User: The target is a DUF3102 domain-containing protein, and the binder is an antibody Fv, with its heavy chain (HC) and light chain (LC) each numbered sequentially.

Target sequence: MVKNADGLDLDALLDQIEKEMKQAPEQKQWAMNHCLAEIGIRHPEFRKRAIGIGERLAVLIDYPASPGCTPPYAPVWITEMVRRREETGRP

Starting Fv: VH: EVQLVESGGGLVQPGGSLRLSCAASGYTFIIYYINWVRQAPGKGLEWVGRIYPKDGNTQYSGKFKGRFTISADTSKNTAYLQMNSLRAEDTAVYYCARSGYLDYPEIDVWGQGTLVTVSS VL: DIQMTQSPSSLSASVGDRVTITCRSSQSVLYSNGINYLEWYQQKPGKAPKLLIYKASTLESGVPSRFSGSGSGTDFTLTISSLQPEDFATYYCFQDLSLPYTFGQGTKVEIK

Computed backbone of the complex, before any changes:
Amino acid sequence: MVKNADGLDLDALLDQIEKEMKQAPEQKQWAMNHCLAEIGIRHPEFRKRAIGIGERLAVLIDYPASPGCTPPYAPVWITEMVRRREETGRP
Amino acid sequence: EVQLVESGGGLVQPGGSLRLSCAASGYTFIIYYINWVRQAPGKGLEWVGRIYPKDGNTQYSGKFKGRFTISADTSKNTAYLQMNSLRAEDTAVYYCARSGYLDYPEIDVWGQGTLVTVSS
Amino acid sequence: DIQMTQSPSSLSASVGDRVTITCRSSQSVLYSNGINYLEWYQQKPGKAPKLLIYKASTLESGVPSRFSGSGSGTDFTLTISSLQPEDFATYYCFQDLSLPYTFGQGTKVEIK
Repeated sequence: MVKNADGLDLDALLDQIEKEMKQAPEQKQWAMNHCLAEIGIRHPEFRKRAIGIGERLAVLIDYPASPGCTPPYAPVWITEMVRRREETGRP
Repeated sequence: EVQLVESGGGLVQPGGSLRLSCAASGYTFIIYYINWVRQAPGKGLEWVGRIYPKDGNTQYSGKFKGRFTISADTSKNTAYLQMNSLRAEDTAVYYCARSGYLDYPEIDVWGQGTLVTVSS
Repeated sequence: DIQMTQSPSSLSASVGDRVTITCRSSQSVLYSNGINYLEWYQQKPGKAPKLLIYKASTLESGVPSRFSGSGSGTDFTLTISSLQPEDFATYYCFQDLSLPYTFGQGTKVEIK
């Protein structure tokens, strides 16, 4: 179990997202997808797992994005935000 | 299920060219590197290069720069290895292999390999 | 380029033996984030390599716990605590800190 500075149990939250997001009503599904992406963006130790959850559930996989915008599909969203922050450096 | 399947290997004459394909499925193709790794008969593994399909960025081992070109077609979830000016020492099984970006660069999924034989 | 040197090149062992393979890099593979970018792969004849251990000591999902990795910087060890019949294979270390990425020359583990 890993907690962040706010006392959230990120392991349990990811478990909940994996269990519930696919079947959630649309509005809740968007919120859970946002949460999944934020965990993956902010917490390197959970990033691989967050991307994996997004790939298995495929929530918003086909949702369109304008040129220059990041798609809401969590695997792409996470990877693009991390890439932008890591501008250069190790390969 | 994540899968990588190589194709296009075969017999080619010295000085010839060959294009290998790597068909990917079961994951988000554009956000993982595709690496090419080769293994000459009875020898060890040798990293050839990689591509990040979302932006087409490539890196190569210096040994192969100028003769081998890696590309990807994101509409087909397929990566390619174009090999030119082939020599006998290029005879090997060629694997395509997936790795992640930056935080998890380890190769975690391999294809079955395709044999390239360069012989007169 | 970072050269990776494995020792021994080959070994013979019996089922149940503890097996240790070493890998030495010509430059440190420890990055400033505290992570060693060093993997261990297993390859059986006629098959593609399989990831066993990444970041020097983290076991890949589905890999038996008899495999472990240790070391930091330039010196790394793969240990098989009790060799099983399915472990007879060639083992490679691999660094993915610095381009071009490089493999060790391999260590063949054979049945005695």

Expert: All structures and binding changes here come from computational prediction, with nothing measured at the bench.

User: What happens in the first round, with HC Y32F and Y52F?

Expert: The pair is predicted to be very damaging. HC Y32 in CDR-H1 normally rests against target E55 and hydrogen-bonds to it, while HC Y52 in CDR-H2 lies against target R83. With both hydroxyls removed, the Fv has no reliable placement on the target. Losing the hydrogen bond is a plausible cause, though this round cannot separate the two mutations. The starting design remains the incumbent.

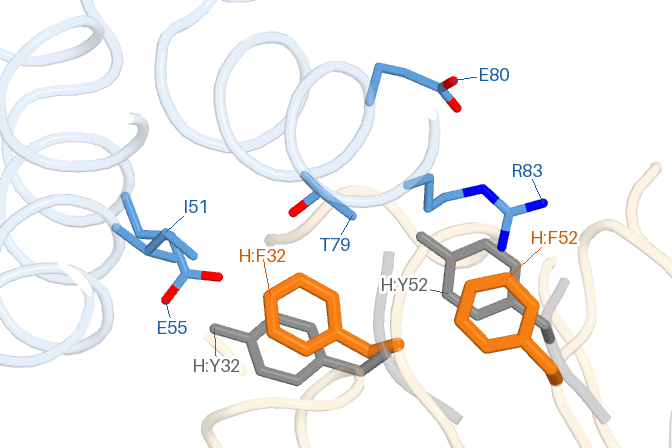
HC Y32F and Y52F near target E55 and R83, with old side chains in gray, new ones in orange and target residues in blue. Here and below, any dashes link polar atoms that lie close in one sampled model; the description keeps to bonds found in a majority of the models.

User: And HC Y52F alone?

Expert: This is predicted to bind better and becomes the incumbent. HC F52 lies against target R83 just as the tyrosine does, so the ring seems sufficient, as aromatic faces pair well with arginine. The contacts don't explain the gain itself, but the result points to HC Y32F as the trouble in the previous round.

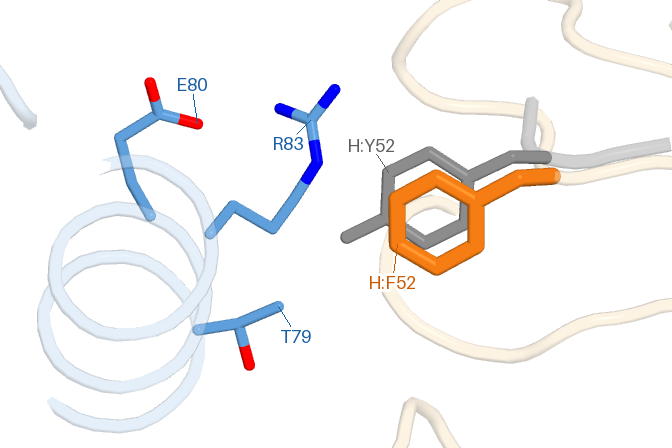
HC Y52F beside target T79, E80 and R83.

User: How about HC Y32H, D55L and Y101G?

Expert: The variant ranks far worse and is dropped. In the incumbent, HC Y32 hydrogen-bonds to target E55, HC D55 forms a salt bridge with target R83, and HC Y101 in CDR-H3 covers target V82 and R83. Leucine cannot form that bridge, histidine has a shorter reach than tyrosine, and glycine has no side chain. No dependable pose emerges, and the blame cannot be divided.

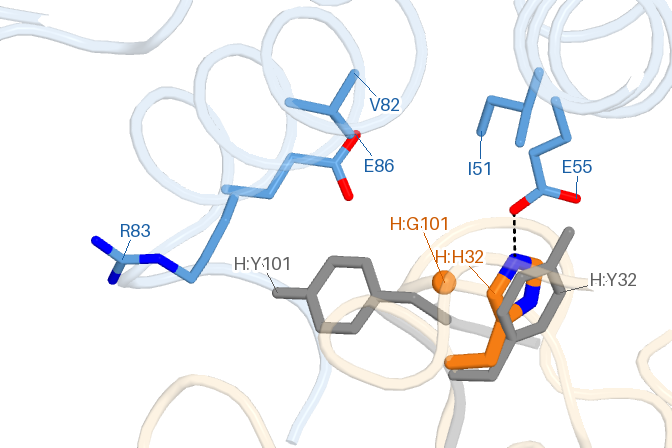
HC Y32H and Y101G with target I51, E55, V82, R83 and E86.

User: What do HC Y27W, I30P and Y101N do?

Expert: They are expected to hurt badly, so the incumbent stays. HC W27 grazes target E55 as the tyrosine does, HC P30 loses a faint contact with target V76, and HC N101 trades packing on target V82 and R83 for a light touch on T79. A new salt bridge from HC K54 to target E80 does not compensate. The proline or the bulky tryptophan might distort CDR-H1, but neither is tested alone.

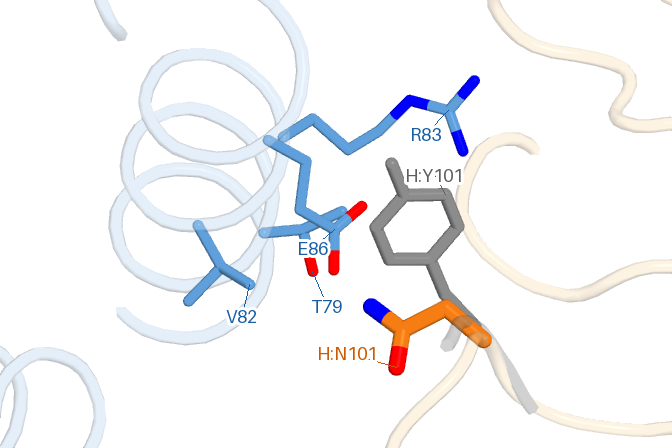
HC Y101N near target T79, V82, R83 and E86.

User: Next is HC N57K with LC I35T and Y54I.

Expert: This set is predicted to be advantageous, and all three carry forward. HC 57 in CDR-H2 and LC 35 in CDR-L1 make no stable contact with the target before or after. At LC 54, a framework position, the isoleucine just reaches target K48, which the tyrosine does not. So small a change offers little explanation for the gain.

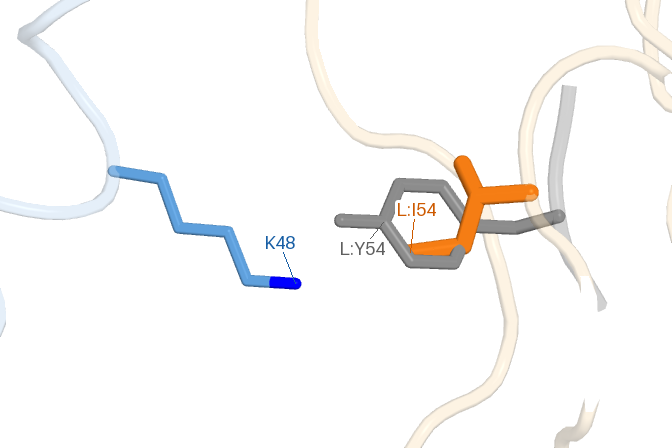
LC Y54I beside target K48.

User: What about HC T28R and K54A?

Expert: Together they are predicted to weaken binding sharply, and neither is kept. HC T28 in CDR-H1 nestles against target E55 and Y73, hydrogen-bonding to both, with a backbone bond to target E55 as well. HC K54 only brushes target E80 and R83 in this incumbent. The variant has no convincing pose. A long arginine in the threonine's snug site is the likelier cause, though that is an inference.

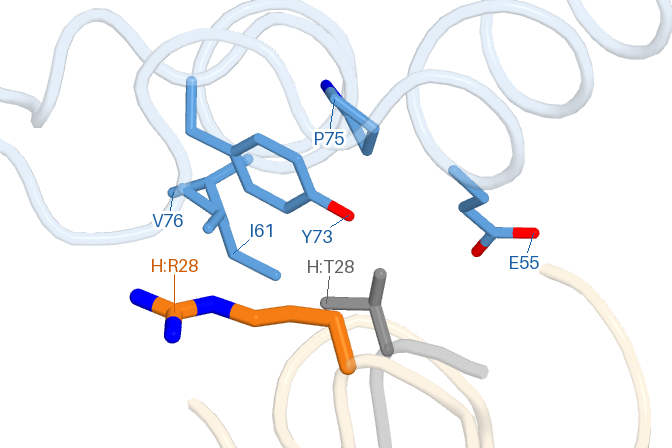
HC T28R among target E55, I61, Y73, P75 and V76.

User: And HC Y27F, D55E and Y101G with LC Y101L?

Expert: The combination ranks better and takes over as the incumbent. HC E55 keeps the salt bridge to target R83 and, being longer, also packs against it, although it comes near the like-charged target E87. HC F27 still grazes target E55, and LC 101 in CDR-L3 stays off the target. HC G101 gives up the tyrosine's contacts with target V82 and R83, so these appear dispensable here.

Elsewhere, HC F52 regains its packing on target R83, HC D103 settles against target P44, and HC K57 approaches the similarly charged target R83. No single mutation can take the credit.

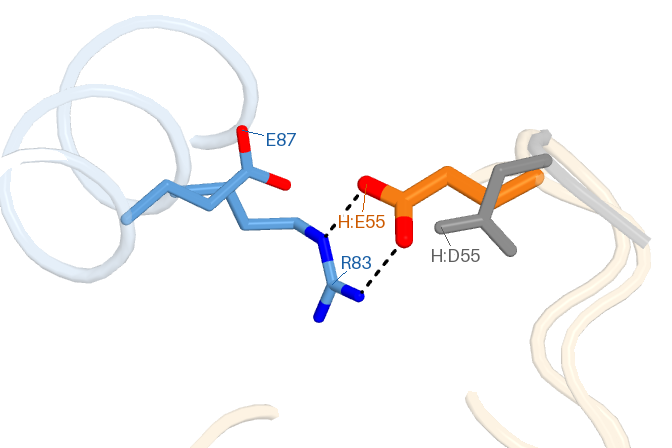
HC D55E with target R83 and E87.

User: How do HC F52I, E55D and Y104W fare?

Expert: The variant is predicted to bind much worse and is set aside. The pose shifts, and both HC I52 and HC D55 lose hold of target R83. In CDR-H3, HC W104 keeps the tyrosine's contacts with target K48 and I51 but loses R47, and HC D103 leaves target P44. Aspartate at HC 55 makes the bridge in earlier designs, so the missing ring at HC 52 or the larger one at HC 104 is more suspect.

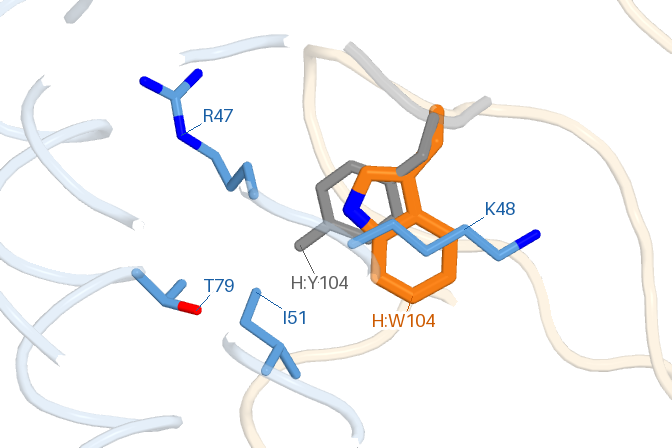
HC Y104W with target R47, K48, I51 and T79.

User: What follows from HC Y32F, D103F, E106G and D108S?

Expert: A large loss of binding is predicted, and the incumbent holds. Three acids in CDR-H3 vanish at once: HC D103, which pairs with target R47, and HC E106 and D108, which both pair with target K48. The Fv no longer docks reliably, as fits the loss of charges complementing a basic patch. However, HC Y32F also removes the hydrogen bond to target E55 and could be enough by itself.

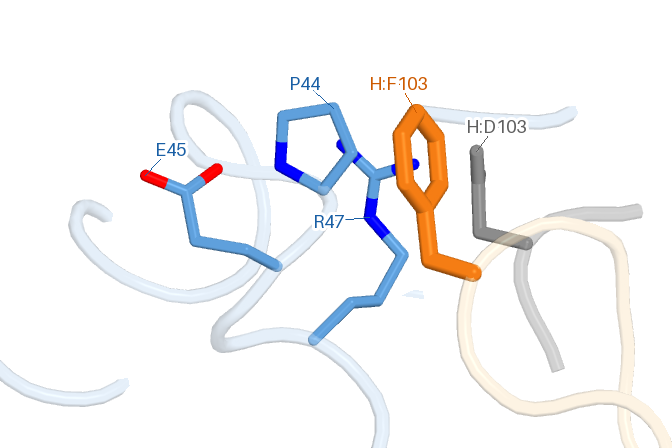
HC D103F, laid onto the earlier design's pose, near target P44, E45 and R47.

User: What about HC Y32S with F52R?

Expert: These rank far worse, with no trustworthy pose, and are discarded. Serine keeps a hydroxyl at HC 32 but is probably too short to reach target E55 as tyrosine does. Arginine at HC 52 replaces a ring lying on target R83 with a charge that could repel it. Either might account for the result.

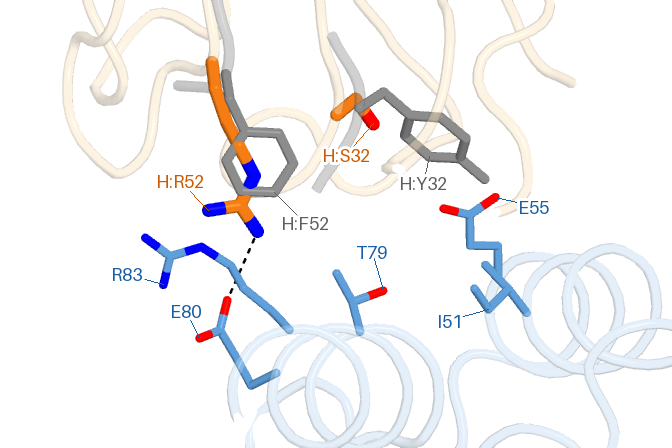
HC F52R and Y32S with target I51, E55, T79, E80 and R83.

User: And HC F27Y with I31H?

Expert: The prediction is that they hurt severely, so nothing carries forward. HC I31 in CDR-H1 sits on target P75, V76 and T79, a largely nonpolar patch suited to a branched hydrocarbon. The variant has no settled pose. Since tyrosine at HC 27, on the fringe of target E55, is compatible with earlier incumbents, the more polar histidine is the likelier culprit.

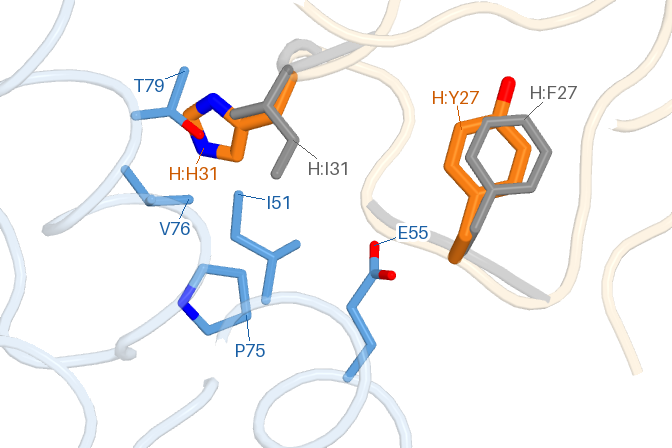
HC I31H and F27Y, laid onto the earlier design's pose, near target I51, E55, P75, V76 and T79.

User: What does HC E55K do alone?

Expert: It is predicted to be highly damaging and is rejected. The lysine still lies against target R83, but a salt bridge becomes a meeting of positive charges, and HC F52 loses its packing on that arginine too. Pairing with target R83 seems to matter much more than avoiding the acidic target E87.

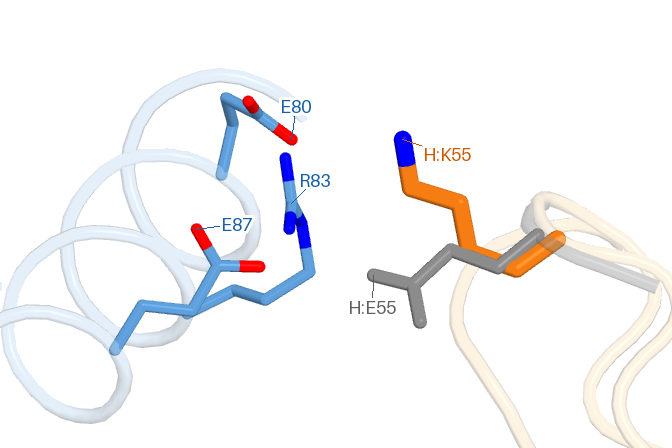
HC E55K near target E80, R83 and E87.

User: And HC F27L?

Expert: It ranks worse, so the phenylalanine stays. Both side chains only skim target E55, leaving the loss unexplained by contacts. A ring of about phenylalanine's size may help support CDR-H1, where the neighboring HC T28 binds the target.

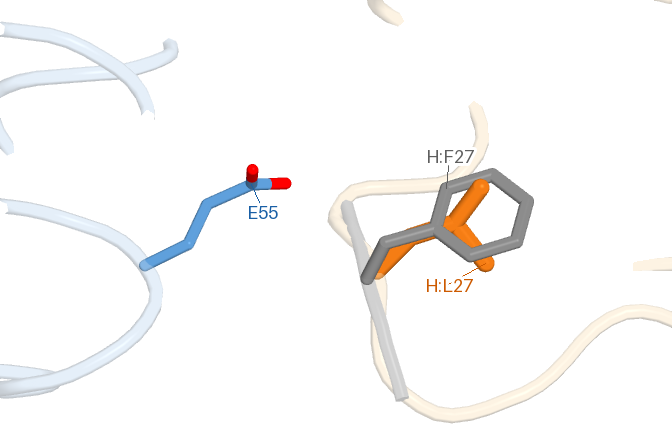
HC F27L beside target E55.

User: How about HC Y32W and L102K?

Expert: The pair is predicted to strengthen binding and becomes the incumbent. HC W32 keeps the packing and hydrogen bond with target E55, presumably through its indole NH, and its broader ring also reaches target K48 and I51. A large ring with a well-placed donor would explain why phenylalanine, histidine and serine appear only in poorly ranked variants. HC K102 in CDR-H3 merely brushes target E86, like the leucine. The contacts favor tryptophan as the source of the gain, though it is not isolated.

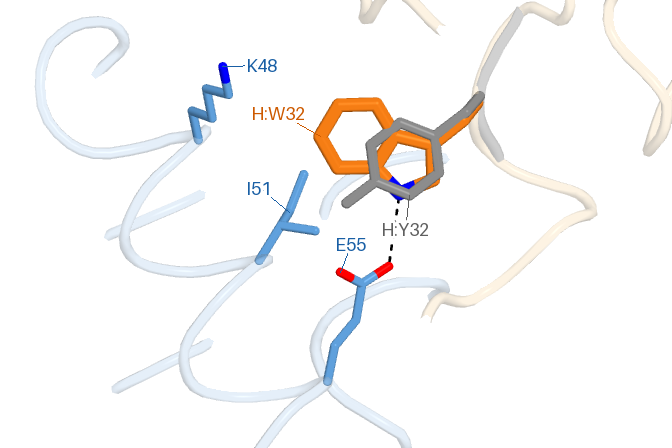
HC Y32W with target K48, I51 and E55.

User: What happens with HC Y33T and Y104P?

Expert: Binding is expected to suffer greatly, and both are dropped. HC Y104 spreads over target R47, K48 and I51, whereas HC Y33 in CDR-H1 only glances off target R83. No credible pose remains. Proline removes a broad packing surface and could reshape CDR-H3, although a structural role for HC Y33 is also possible.

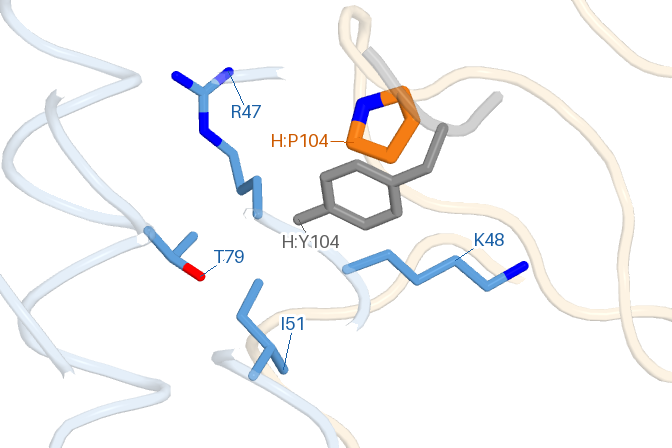
HC Y104P near target R47, K48, I51 and T79.

User: And HC R98Y?

Expert: This is predicted to bind far worse, leaving the incumbent in place. HC R98, at the base of CDR-H3, has slight contact with target E55, and the tyrosine has no lasting target contact. That hardly accounts for so large a drop. The arginine may brace the loop or provide a favorable charge near the target's glutamate.

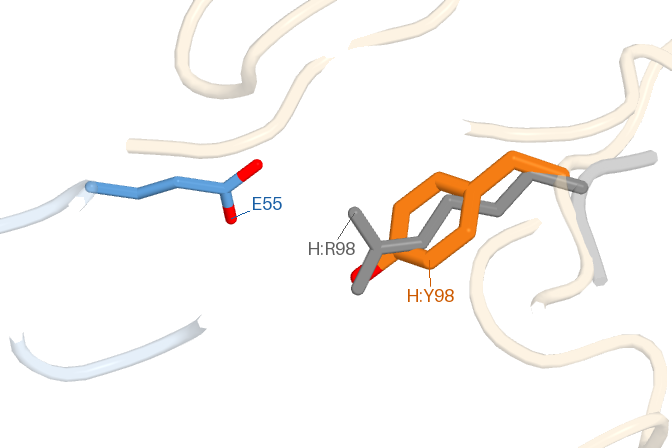
HC R98Y near target E55.

User: What about HC K102R?

Expert: It is predicted to be tolerated, ranking about level with the incumbent, which keeps its lysine. Either residue makes only marginal contact with target E86, so this position seems indifferent to which basic side chain it carries.

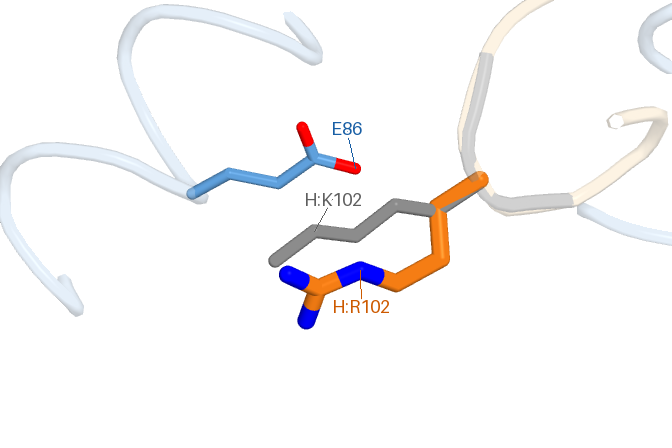
HC K102R beside target E86.

User: And HC T28G, Y33G, E55K and R98L?

Expert: The variant ranks far worse, lacks a reliable pose and is not kept. Glycines remove the side chain of HC T28 from target E55 and Y73, and that of HC Y33 from the edge of target R83. HC R98L takes away the charge near target E55. HC E55K, already predicted to be damaging alone, reverses the charge facing target R83, so the other three cannot be judged individually.

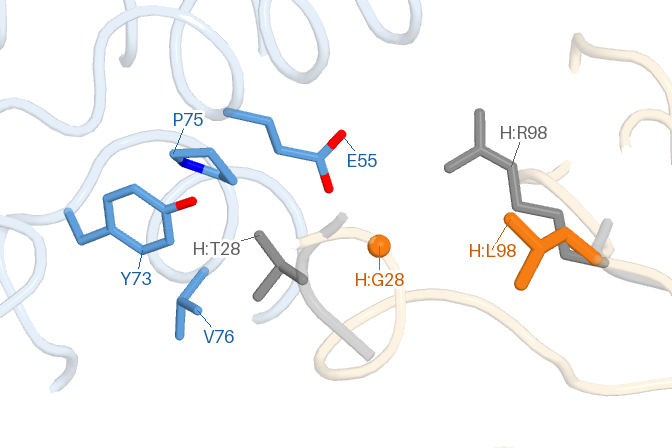
HC T28G and R98L, laid onto the earlier design's pose, near target E55, Y73, P75 and V76.

User: Which design is best overall?

Expert: The incumbent formed by adding HC Y32W and L102K ranks far better than the start and has a confidently predicted interface. It carries HC Y27F, Y32W, Y52F, D55E, N57K, Y101G and L102K, plus LC I35T, Y54I and Y101L.

Final Fv: VH: EVQLVESGGGLVQPGGSLRLSCAASGFTFIIWYINWVRQAPGKGLEWVGRIFPKEGKTQYSGKFKGRFTISADTSKNTAYLQMNSLRAEDTAVYYCARSGGKDYPEIDVWGQGTLVTVSS VL: DIQMTQSPSSLSASVGDRVTITCRSSQSVLYSNGTNYLEWYQQKPGKAPKLLIIKASTLESGVPSRFSGSGSGTDFTLTISSLQPEDFATYYCFQDLSLPLTFGQGTKVEIK

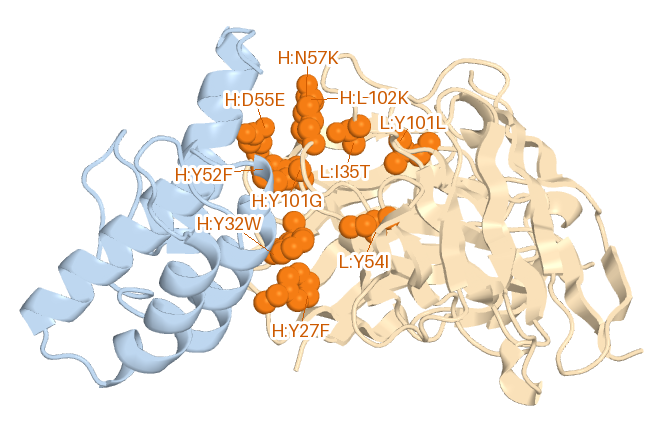
The whole final complex, with the target in pale blue, the binder in pale orange and side chains that differ from the start as orange spheres.

User: What does this target want from a binder?

Expert: The predictions favor a heavy-chain grip on a mostly helical surface. Around target E55, they favor a small hydrogen-bonding residue at HC 28, which also engages target Y73, and a large aromatic donor at HC 32, with tryptophan in the best design. The patch of target P75, V76 and T79 appears to suit a branched nonpolar residue at HC 31.

For target R83, the predictions favor phenylalanine at HC 52 and an acid at HC 55, with HC K54 pairing with the nearby target E80. Target R47 and K48 are matched by acids at HC 103, 106 and 108, while HC Y104 covers both and target I51. Support for HC 28, 31 and these CDR-H3 positions comes from contacts and combined mutations, so their individual weights are uncertain.

The predictions argue against a positive charge at HC 55, a lost donor at HC 32, and stripping CDR-H3 of its acids or HC Y104. They also favor keeping HC F27 and R98, which hardly contact the target yet are each predicted to be costly to replace in the one single mutation tested there.